# Stepwise mutation of a nanobody against an integron gene cassette protein

Target, a bacterial integron gene cassette protein: MNKHPALEIPIRSKLAMLRHIVQIICYLQAGKRGLADPLIDDLKIRSLFLDEKIQADVLMFSEQIHFQYAYDPDHNVTPEVGKAADQLMEDLGFFLKGGTI

Starting nanobody (both chains numbered sequentially): QVQLVETGGGLVQPGGSLRLSCTASGFTFSESNMNWVRQAPGKGLEWLSGIIGNVDITYYADSVKGRFTISRDNAKNTLYLQMNSLQPDDTAVYFCAKSSRFFWPGRDVDDAMDYWGQGTQVTVSS

A model of the two together, with the target as the first chain:
Amino acid sequence: MNKHPALEIPIRSKLAMLRHIVQIICYLQAGKRGLADPLIDDLKIRSLFLDEKIQADVLMFSEQIHFQYAYDPDHNVTPEVGKAADQLMEDLGFFLKGGTI
Amino acid sequence: QVQLVETGGGLVQPGGSLRLSCTASGFTFSESNMNWVRQAPGKGLEWLSGIIGNVDITYYADSVKGRFTISRDNAKNTLYLQMNSLQPDDTAVYFCAKSSRFFWPGRDVDDAMDYWGQGTQVTVSS
């Protein structure tokens, strides 16, 4: 019986989410918003298997993107979208401190 | 005393290649977000590429995607930028920079970077 890799290895699912967050931001900055939509959907699906804080972060990220798209679809990534991405990446565990010696 | 020192700049013909290096000290390199930024003559700062700490996920500005490759060697505390297919518009001073948070394209580069190297000059001339 084979296990689905993304469901059995939470770190692999979180890495896939990180790649998608970064790619979404790059698509938004390039004005290629249609390519971001399936990645946003994938984030929401993957978050269902993670804790409630991450689920809330993904919803916040998605909602900020929708606000940007609704008002100015040609606009660069707003600070609100960027901050939501940053918070989500932090809660996924990717911004652990780099020590100063 | 975070220190970043860039090397590898120089004069190259259009279509040529260069590899820049940035040697880092004074912080935990493998856990840090590292970036390449350039400043062309008379222009502002332009973020080019970043690599995310701990996981080594890389990303690029559209202007250099496909031509430039960021990488790092954590054992040597060294960040690299491989630059291929160079054109005169790539002429600039190139900086490595450390950020504590994710740099998203469109963010103010000056505000996003905690520490900067001195820069290395790249000149692409026909």

Nothing here is assayed; all structures and effects on binding are model predictions.

## Step 1. p.Asn54Phe and p.Val55Lys

The predicted effect of p.Asn54Phe with p.Val55Lys is a decrease in binding. In the starting CDR2, Asn54 grazes target Leu96, while Val55 rests against target Leu15, Leu18 and Phe94. The mutant cannot be placed reliably. A charged lysine plausibly suits this hydrophobic patch poorly, although either mutation could be responsible. The starting design remains the template for further mutation.

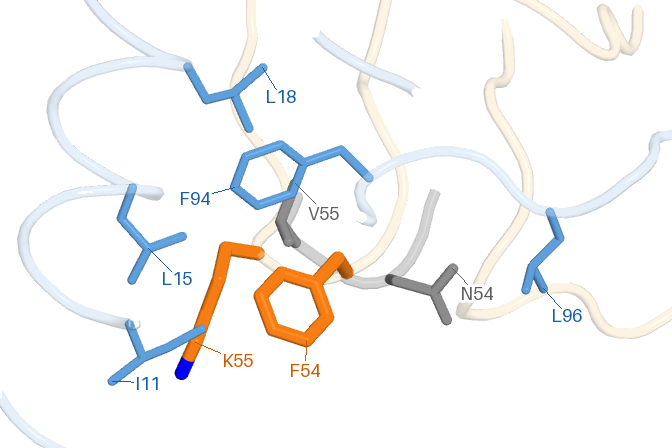
Mutations p.Asn54Phe and p.Val55Lys near target Leu15, Leu18, Phe94 and Leu96, with old side chains gray, new ones orange and target residues blue. Each close-up shows one of several predicted models, with close polar atoms joined by dashes; the description keeps to bonds found in a majority of the models.

## Step 2. p.Phe102Trp

In the model, the p.Phe102Trp mutant looks like an improvement. Both aromatic residues at this CDR3 position lie against target Val22, Ile25 and Met89. Phenylalanine hydrogen-bonds to target Asp86 through its backbone, whereas tryptophan can use its indole nitrogen, which may explain the gain. This mutant becomes the template.

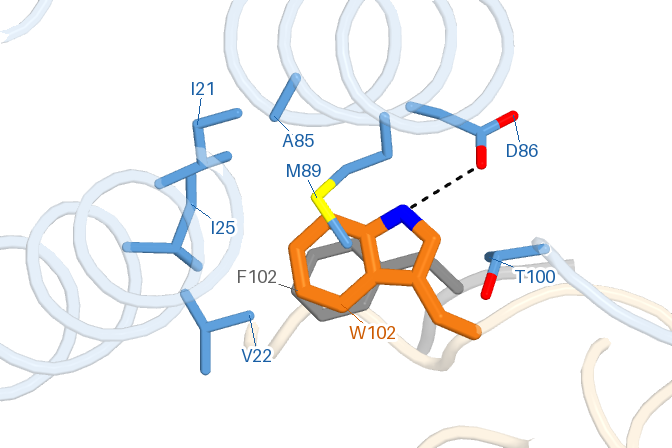
Mutation p.Phe102Trp near target Val22, Ile25, Asp86 and Met89.

## Step 3. p.Trp102Ile

For the p.Trp102Ile variant, predicted binding is essentially unchanged. Isoleucine keeps only target Met89 among tryptophan's partners. Binder Arg101 loses its salt bridge to target Glu90, binder Trp104 exchanges target Gly82 for Ile21 and Val22, and binder Ile52 reaches target Leu18. The new hydrophobic packing may offset the losses. The template keeps Trp102.

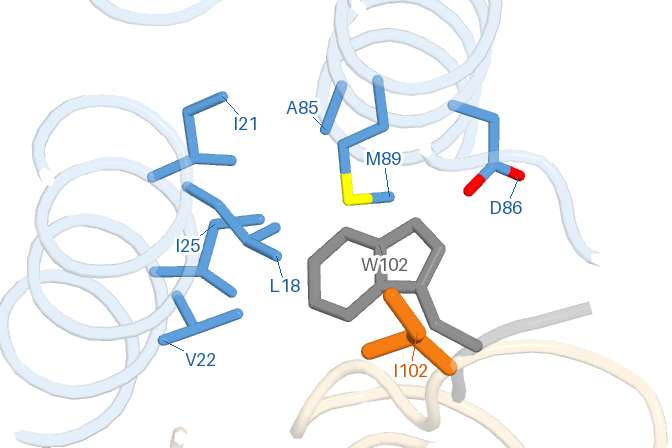
Mutation p.Trp102Ile near target Val22, Ile25, Asp86 and Met89.

## Step 4. p.Val109Ile

Mutation p.Val109Ile is predicted to leave the binder about equally potent. Neither side chain at this CDR3 position engages the target consistently, so the extra carbon presumably has nothing to act on. The template is unchanged.

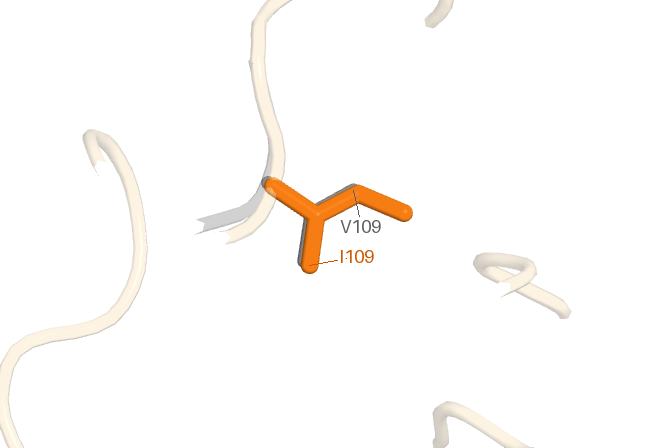
Mutation p.Val109Ile, with no target residue close enough to draw.

## Step 5. p.Thr28Asp

When p.Thr28Asp is applied, modelled binding stays about the same. CDR1 Thr28 hydrogen-bonds to the backbone of target Gly99 in the starting design, but has no lasting contact in the current template. Aspartate finds none either and is not retained.

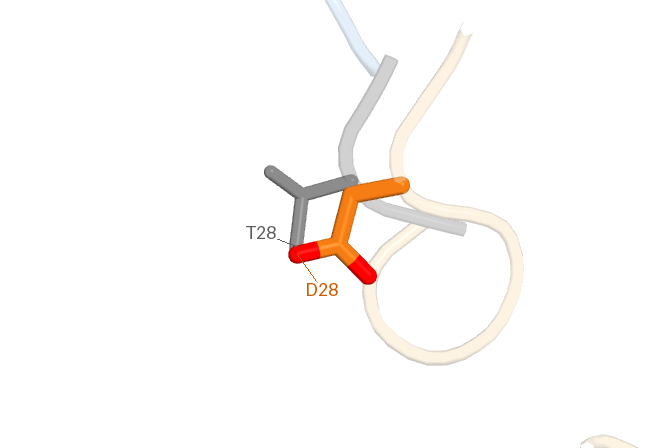
Mutation p.Thr28Asp, with no target residue within drawing range.

## Step 6. p.Asn33Ile

With p.Asn33Ile, predicted affinity worsens. CDR1 Asn33 only brushes target Gly98, whereas isoleucine settles against target Leu96, and binder Arg107 gains a salt bridge to target Asp86. These apparent gains do not explain the decline. The template keeps Asn33.

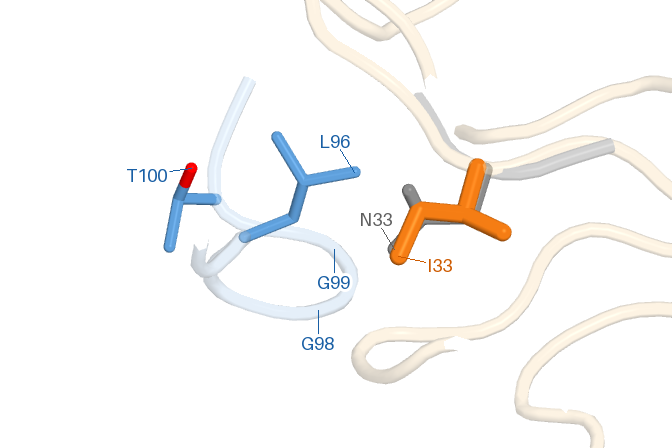
Mutation p.Asn33Ile near target Leu96 and Gly98.

## Step 7. p.Asn54Ile

The computed effect of p.Asn54Ile is a decrease in binding. CDR2 Asn54 has no stable partner in the template, and isoleucine merely skims target Phe95. Binder Arg101 loses its salt bridge to target Glu90, but the same loss is tolerated in step 3, so the cause is uncertain. The mutation is dropped.

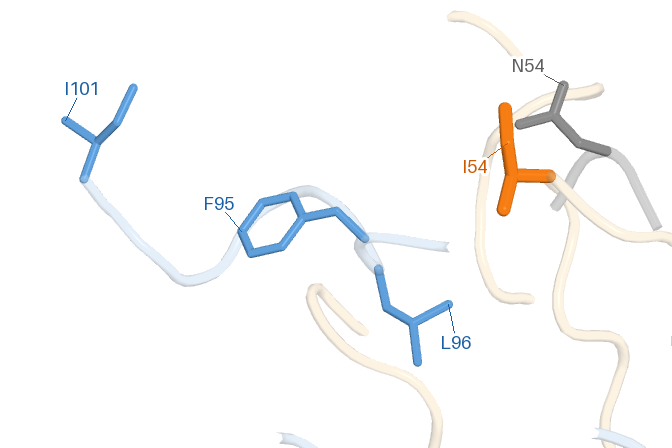
Mutation p.Asn54Ile near target Phe95, Leu96 and Ile101.

## Step 8. p.Ser32Leu and p.Trp102Phe

The mutant carrying p.Ser32Leu and p.Trp102Phe looks like a setback in the model. CDR1 Ser32 grazes target Gly98, and leucine adds only a glancing contact with target Leu96. Binder Phe102 preserves the hydrophobic packing but lacks the hydrogen bond to target Asp86. Given step 2, this reversion probably contributes. Neither mutation is kept.

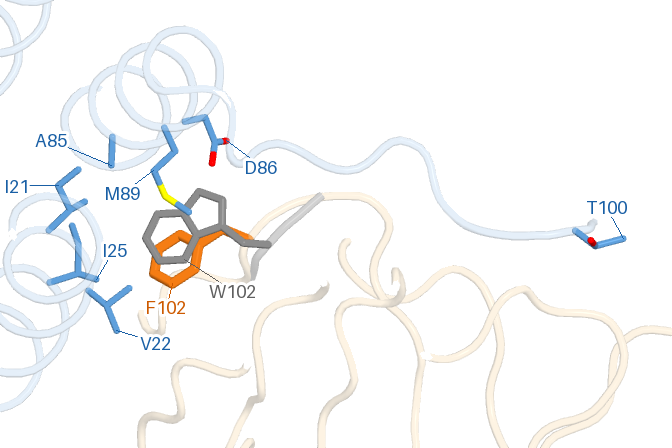
Mutation p.Trp102Phe near target Val22, Ile25, Asp86 and Met89.

## Step 9. p.Glu31Phe and p.Ile57Ala

For the variant with p.Glu31Phe and p.Ile57Ala, predicted binding deteriorates sharply. In the template, CDR1 Glu31 lightly touches target Lys97, Gly98 and Gly99, while CDR2 Ile57 lies against target Leu18 and Arg19. No dependable binding mode emerges for the mutant. Alanine may be too short to replace that packing, but the two effects are not separated. The template stands.

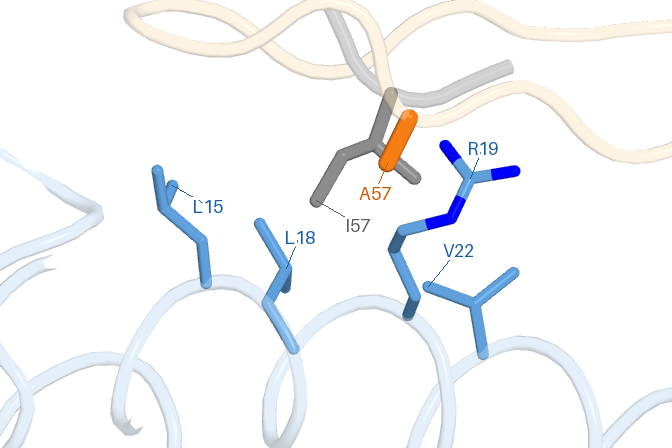
Mutation p.Ile57Ala near target Leu15, Leu18, Arg19 and Val22.

## Step 10. p.Val55Tyr and p.Trp102Phe

Together, p.Val55Tyr and p.Trp102Phe are predicted to render the binder less potent. CDR2 Tyr55 keeps target Leu15 and Leu18 and adds Phe94, and a backbone hydrogen bond forms between binder Gly26 and target Ile101. Binder Phe102 again lacks the bond to target Asp86. The reversion may outweigh the additions, and tyrosine's own effect is unresolved. Both are discarded.

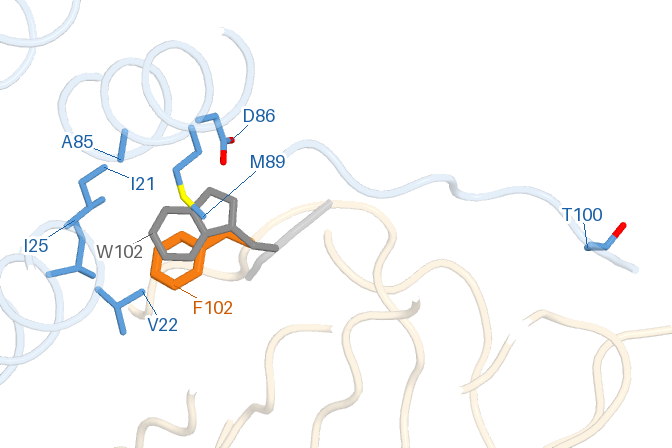
Mutation p.Trp102Phe beside target Val22, Ile25, Asp86 and Met89.

## Step 11. p.Trp102Ile and p.Trp104Leu

When p.Trp102Ile and p.Trp104Leu are applied, binding is expected to strengthen greatly. Binder Ile102 again retains only target Met89. Binder Trp104 lies against target Val77, Pro79 and Gly82, whereas leucine meets Ile25, Gly82 and Met89 as the nanobody shifts position. Binder Arg107 now presses on target Gly82 and hydrogen-bonds to its backbone, and binder Ile52 reaches target Leu18. The salt bridge from binder Arg101 to target Glu90 is lost.

Because p.Trp102Ile alone is neutral in step 3, p.Trp104Leu appears decisive, at least alongside Ile102. Two smaller aliphatic side chains may let CDR3 seat better against the target helices. The double mutant becomes the template.

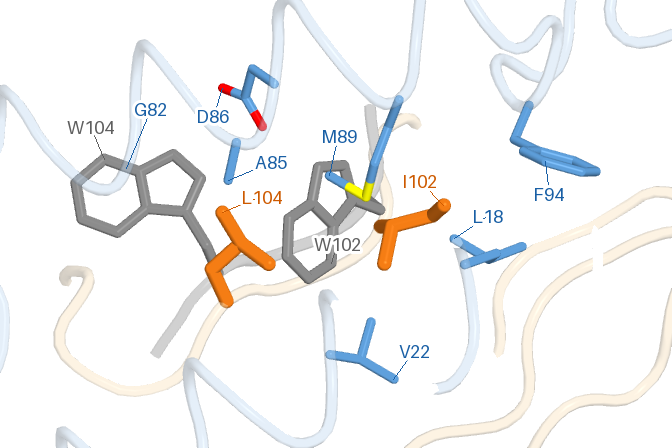
Mutations p.Trp102Ile and p.Trp104Leu near target Val22, Gly82, Asp86 and Met89.

## Step 12. p.Ile102Arg and p.Arg107Tyr

With p.Ile102Arg and p.Arg107Tyr, predicted affinity worsens severely, and the complex cannot be modelled with confidence. The first mutation puts a charge where isoleucine meets target Met89. The second removes the arginine that hydrogen-bonds to target Gly82 and forms a salt bridge with target Asp86. Either could be damaging, and neither is retained.

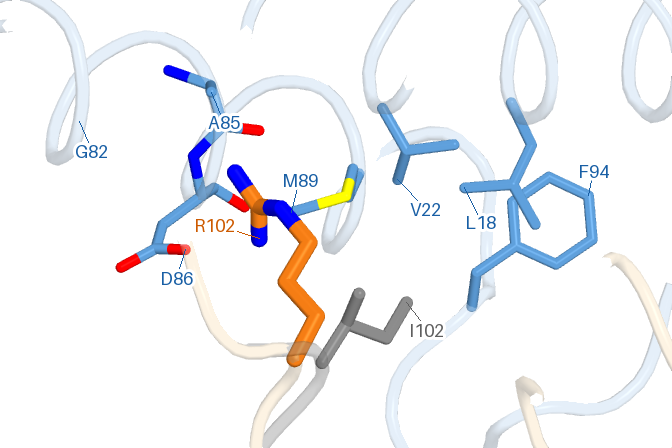
Mutation p.Ile102Arg, laid onto the template's pose, near target Val22, Asp86 and Met89.

## Step 13. p.Leu104Val and p.Arg107Tyr

The predicted effect of p.Leu104Val with p.Arg107Tyr is a large decrease in binding. The mutant has no reliable placement, so any explanation rests on the template's contacts. Valine may be too short to span target Ile25, Gly82 and Met89, and tyrosine cannot supply a positive charge for target Asp86. The template is unchanged.

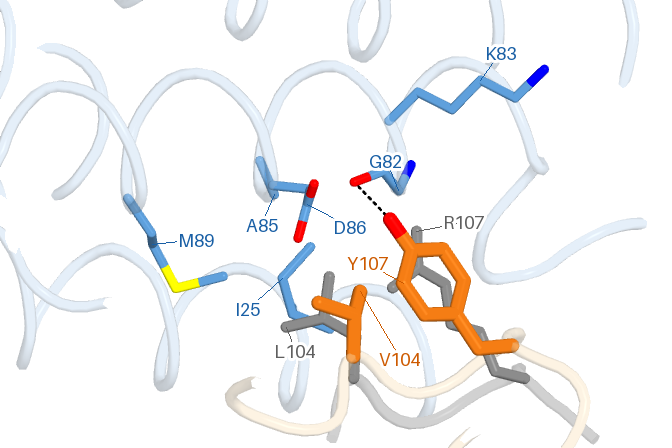
Mutations p.Leu104Val and p.Arg107Tyr near target Ile25, Gly82, Asp86 and Met89.

## Step 14. p.Leu104Trp and p.Arg107Gly

The mutant carrying p.Leu104Trp and p.Arg107Gly looks like a major setback in the model. Binder Trp104 keeps leucine's partners, adds target Ile21, Val22 and Ala85, and hydrogen-bonds to target Asp86. However, glycine loses all of arginine's contacts, and binder Ile52 leaves target Leu18. Broader packing apparently fails to compensate, and tryptophan's bulk may itself be unfavorable. Both mutations are dropped.

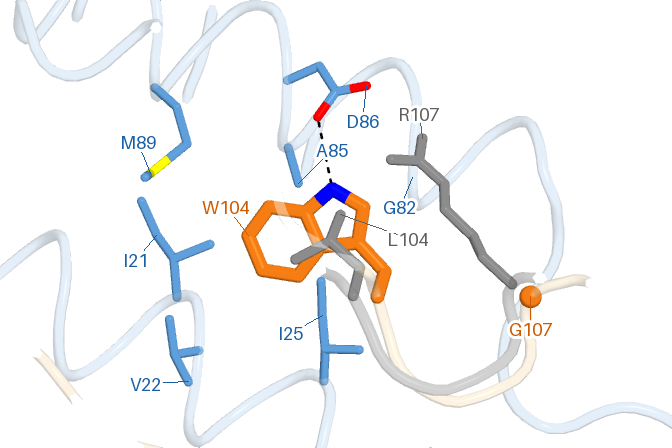
Mutations p.Leu104Trp and p.Arg107Gly near target Ile25, Gly82, Asp86 and Met89.

## Step 15. p.Leu104Pro

For the p.Leu104Pro variant, computed binding deteriorates steeply. Leucine's packing against target Ile25, Gly82 and Met89 shrinks to a faint contact with Ile25, and binder Arg107 loses its hydrogen bond to target Gly82. Proline probably fills too little of the site and may also distort CDR3. The template keeps Leu104.

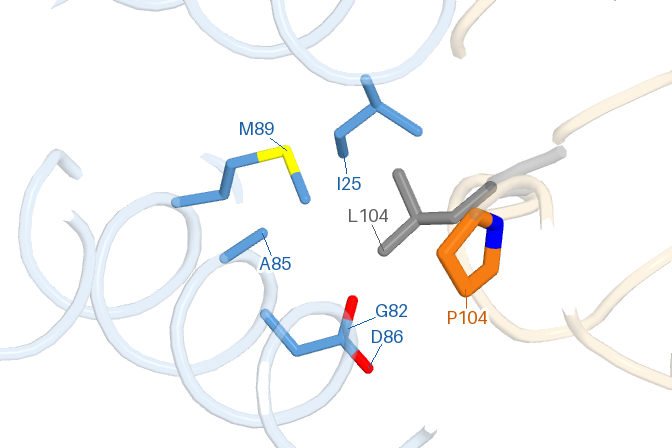
Mutation p.Leu104Pro near target Ile25, Gly82 and Met89.

## Step 16. p.Ile52Phe and p.Arg101Gly

Together, p.Ile52Phe and p.Arg101Gly are expected to render the binder less potent. CDR2 Phe52 keeps target Leu18 and adds Val22, but CDR3 Gly101 scarcely reaches target Phe95, against which arginine rests. Lost packing or a more flexible loop could be responsible, as could the larger ring. The template stands.

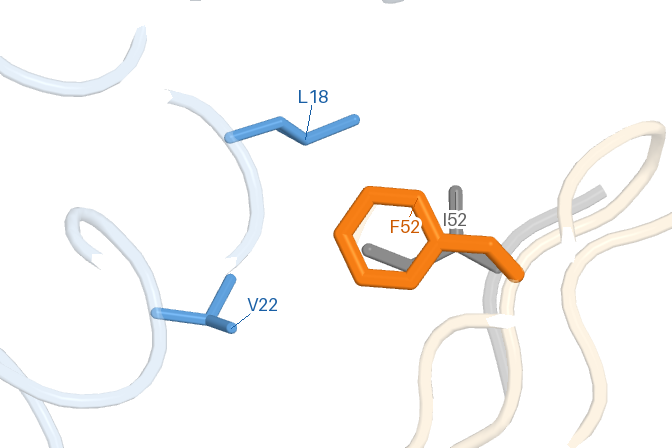
Mutation p.Ile52Phe near target Leu18 and Val22.

## Step 17. p.Pro105His and p.Arg107His

When p.Pro105His and p.Arg107His are applied, modelled binding weakens greatly. Binder His105 keeps proline's contacts with target Ile25, Cys26 and Gln29 and adds Val77. Binder His107 only grazes target Asp86, and both it and binder Leu104 lose target Gly82. Shorter and mostly uncharged, histidine is probably a poor substitute for arginine, though losing proline's rigidity may also matter. Neither mutation is kept.

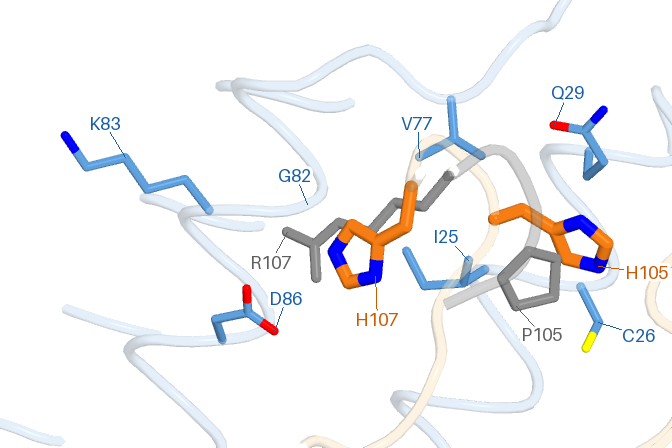
Mutations p.Pro105His and p.Arg107His near target Ile25, Gln29, Gly82 and Asp86.

## Step 18. p.Ile57Val and p.Gly106Pro

With p.Ile57Val and p.Gly106Pro, predicted affinity is roughly maintained. CDR2 Val57 preserves the packing against target Leu18 and Arg19. CDR3 Gly106 only brushes target Gln29, whereas proline rests on both Gln29 and Val77. Binder Trp47 and Ile102 gain target Cys26 and Phe94, respectively, while binder Leu104 loses target Gly82. The added contacts bring no evident net benefit, and the template is unchanged.

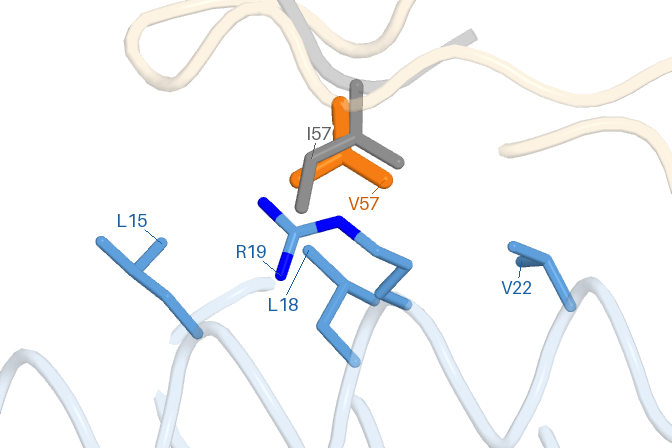
Mutation p.Ile57Val near target Leu18 and Arg19.

## Resulting design and predicted preferences

The best design comes from step 11. It differs from the start by p.Phe102Ile and p.Trp104Leu and is predicted to bind far better, with a confidently modelled interface.

Final nanobody: QVQLVETGGGLVQPGGSLRLSCTASGFTFSESNMNWVRQAPGKGLEWLSGIIGNVDITYYADSVKGRFTISRDNAKNTLYLQMNSLQPDDTAVYFCAKSSRIFLPGRDVDDAMDYWGQGTQVTVSS

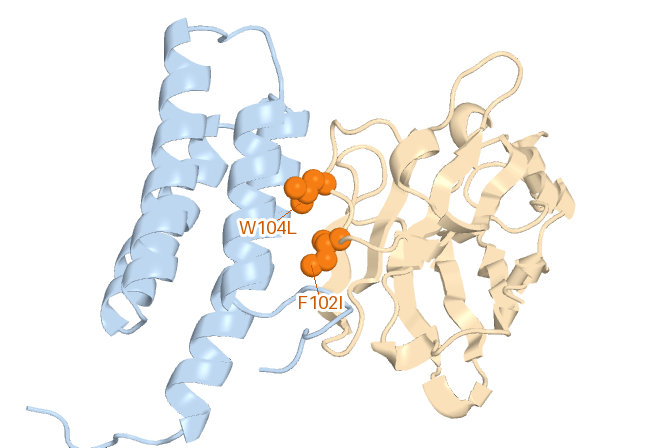
The final complex, with the target pale blue, the binder pale orange and side chains that differ from the start as orange spheres.

The predictions favor hydrophobic coverage of the target helices. In CDR2, Ile52, Val55 and Ile57 together cover target Leu15, Leu18, Arg19 and Phe94, and Tyr59 covers target Val22 and Cys26. Valine appears acceptable at binder position 57. Framework Asp62 adds a salt bridge to target Lys32, although its importance is untested.

In CDR3, the favored arrangement has Arg101 against target Phe95, Ile102 against target Met89, Leu104 spanning target Ile25, Gly82 and Met89, and Pro105 against target Ile25, Cys26 and Gln29. The clearest preference is for a medium-sized aliphatic side chain at position 104. A long, positively charged residue at position 107, reaching target Gly82 and Asp86, also seems important: every variant lacking this arginine fares far worse, although each carries a second mutation.

The predictions argue against proline at binder position 104 and isoleucine at 33 or 54. Less certainly, because the mutations are paired, they disfavor positive charge at 55 or 102 and truncation at 57 or 101. Additional contacts alone do not reliably improve predicted binding.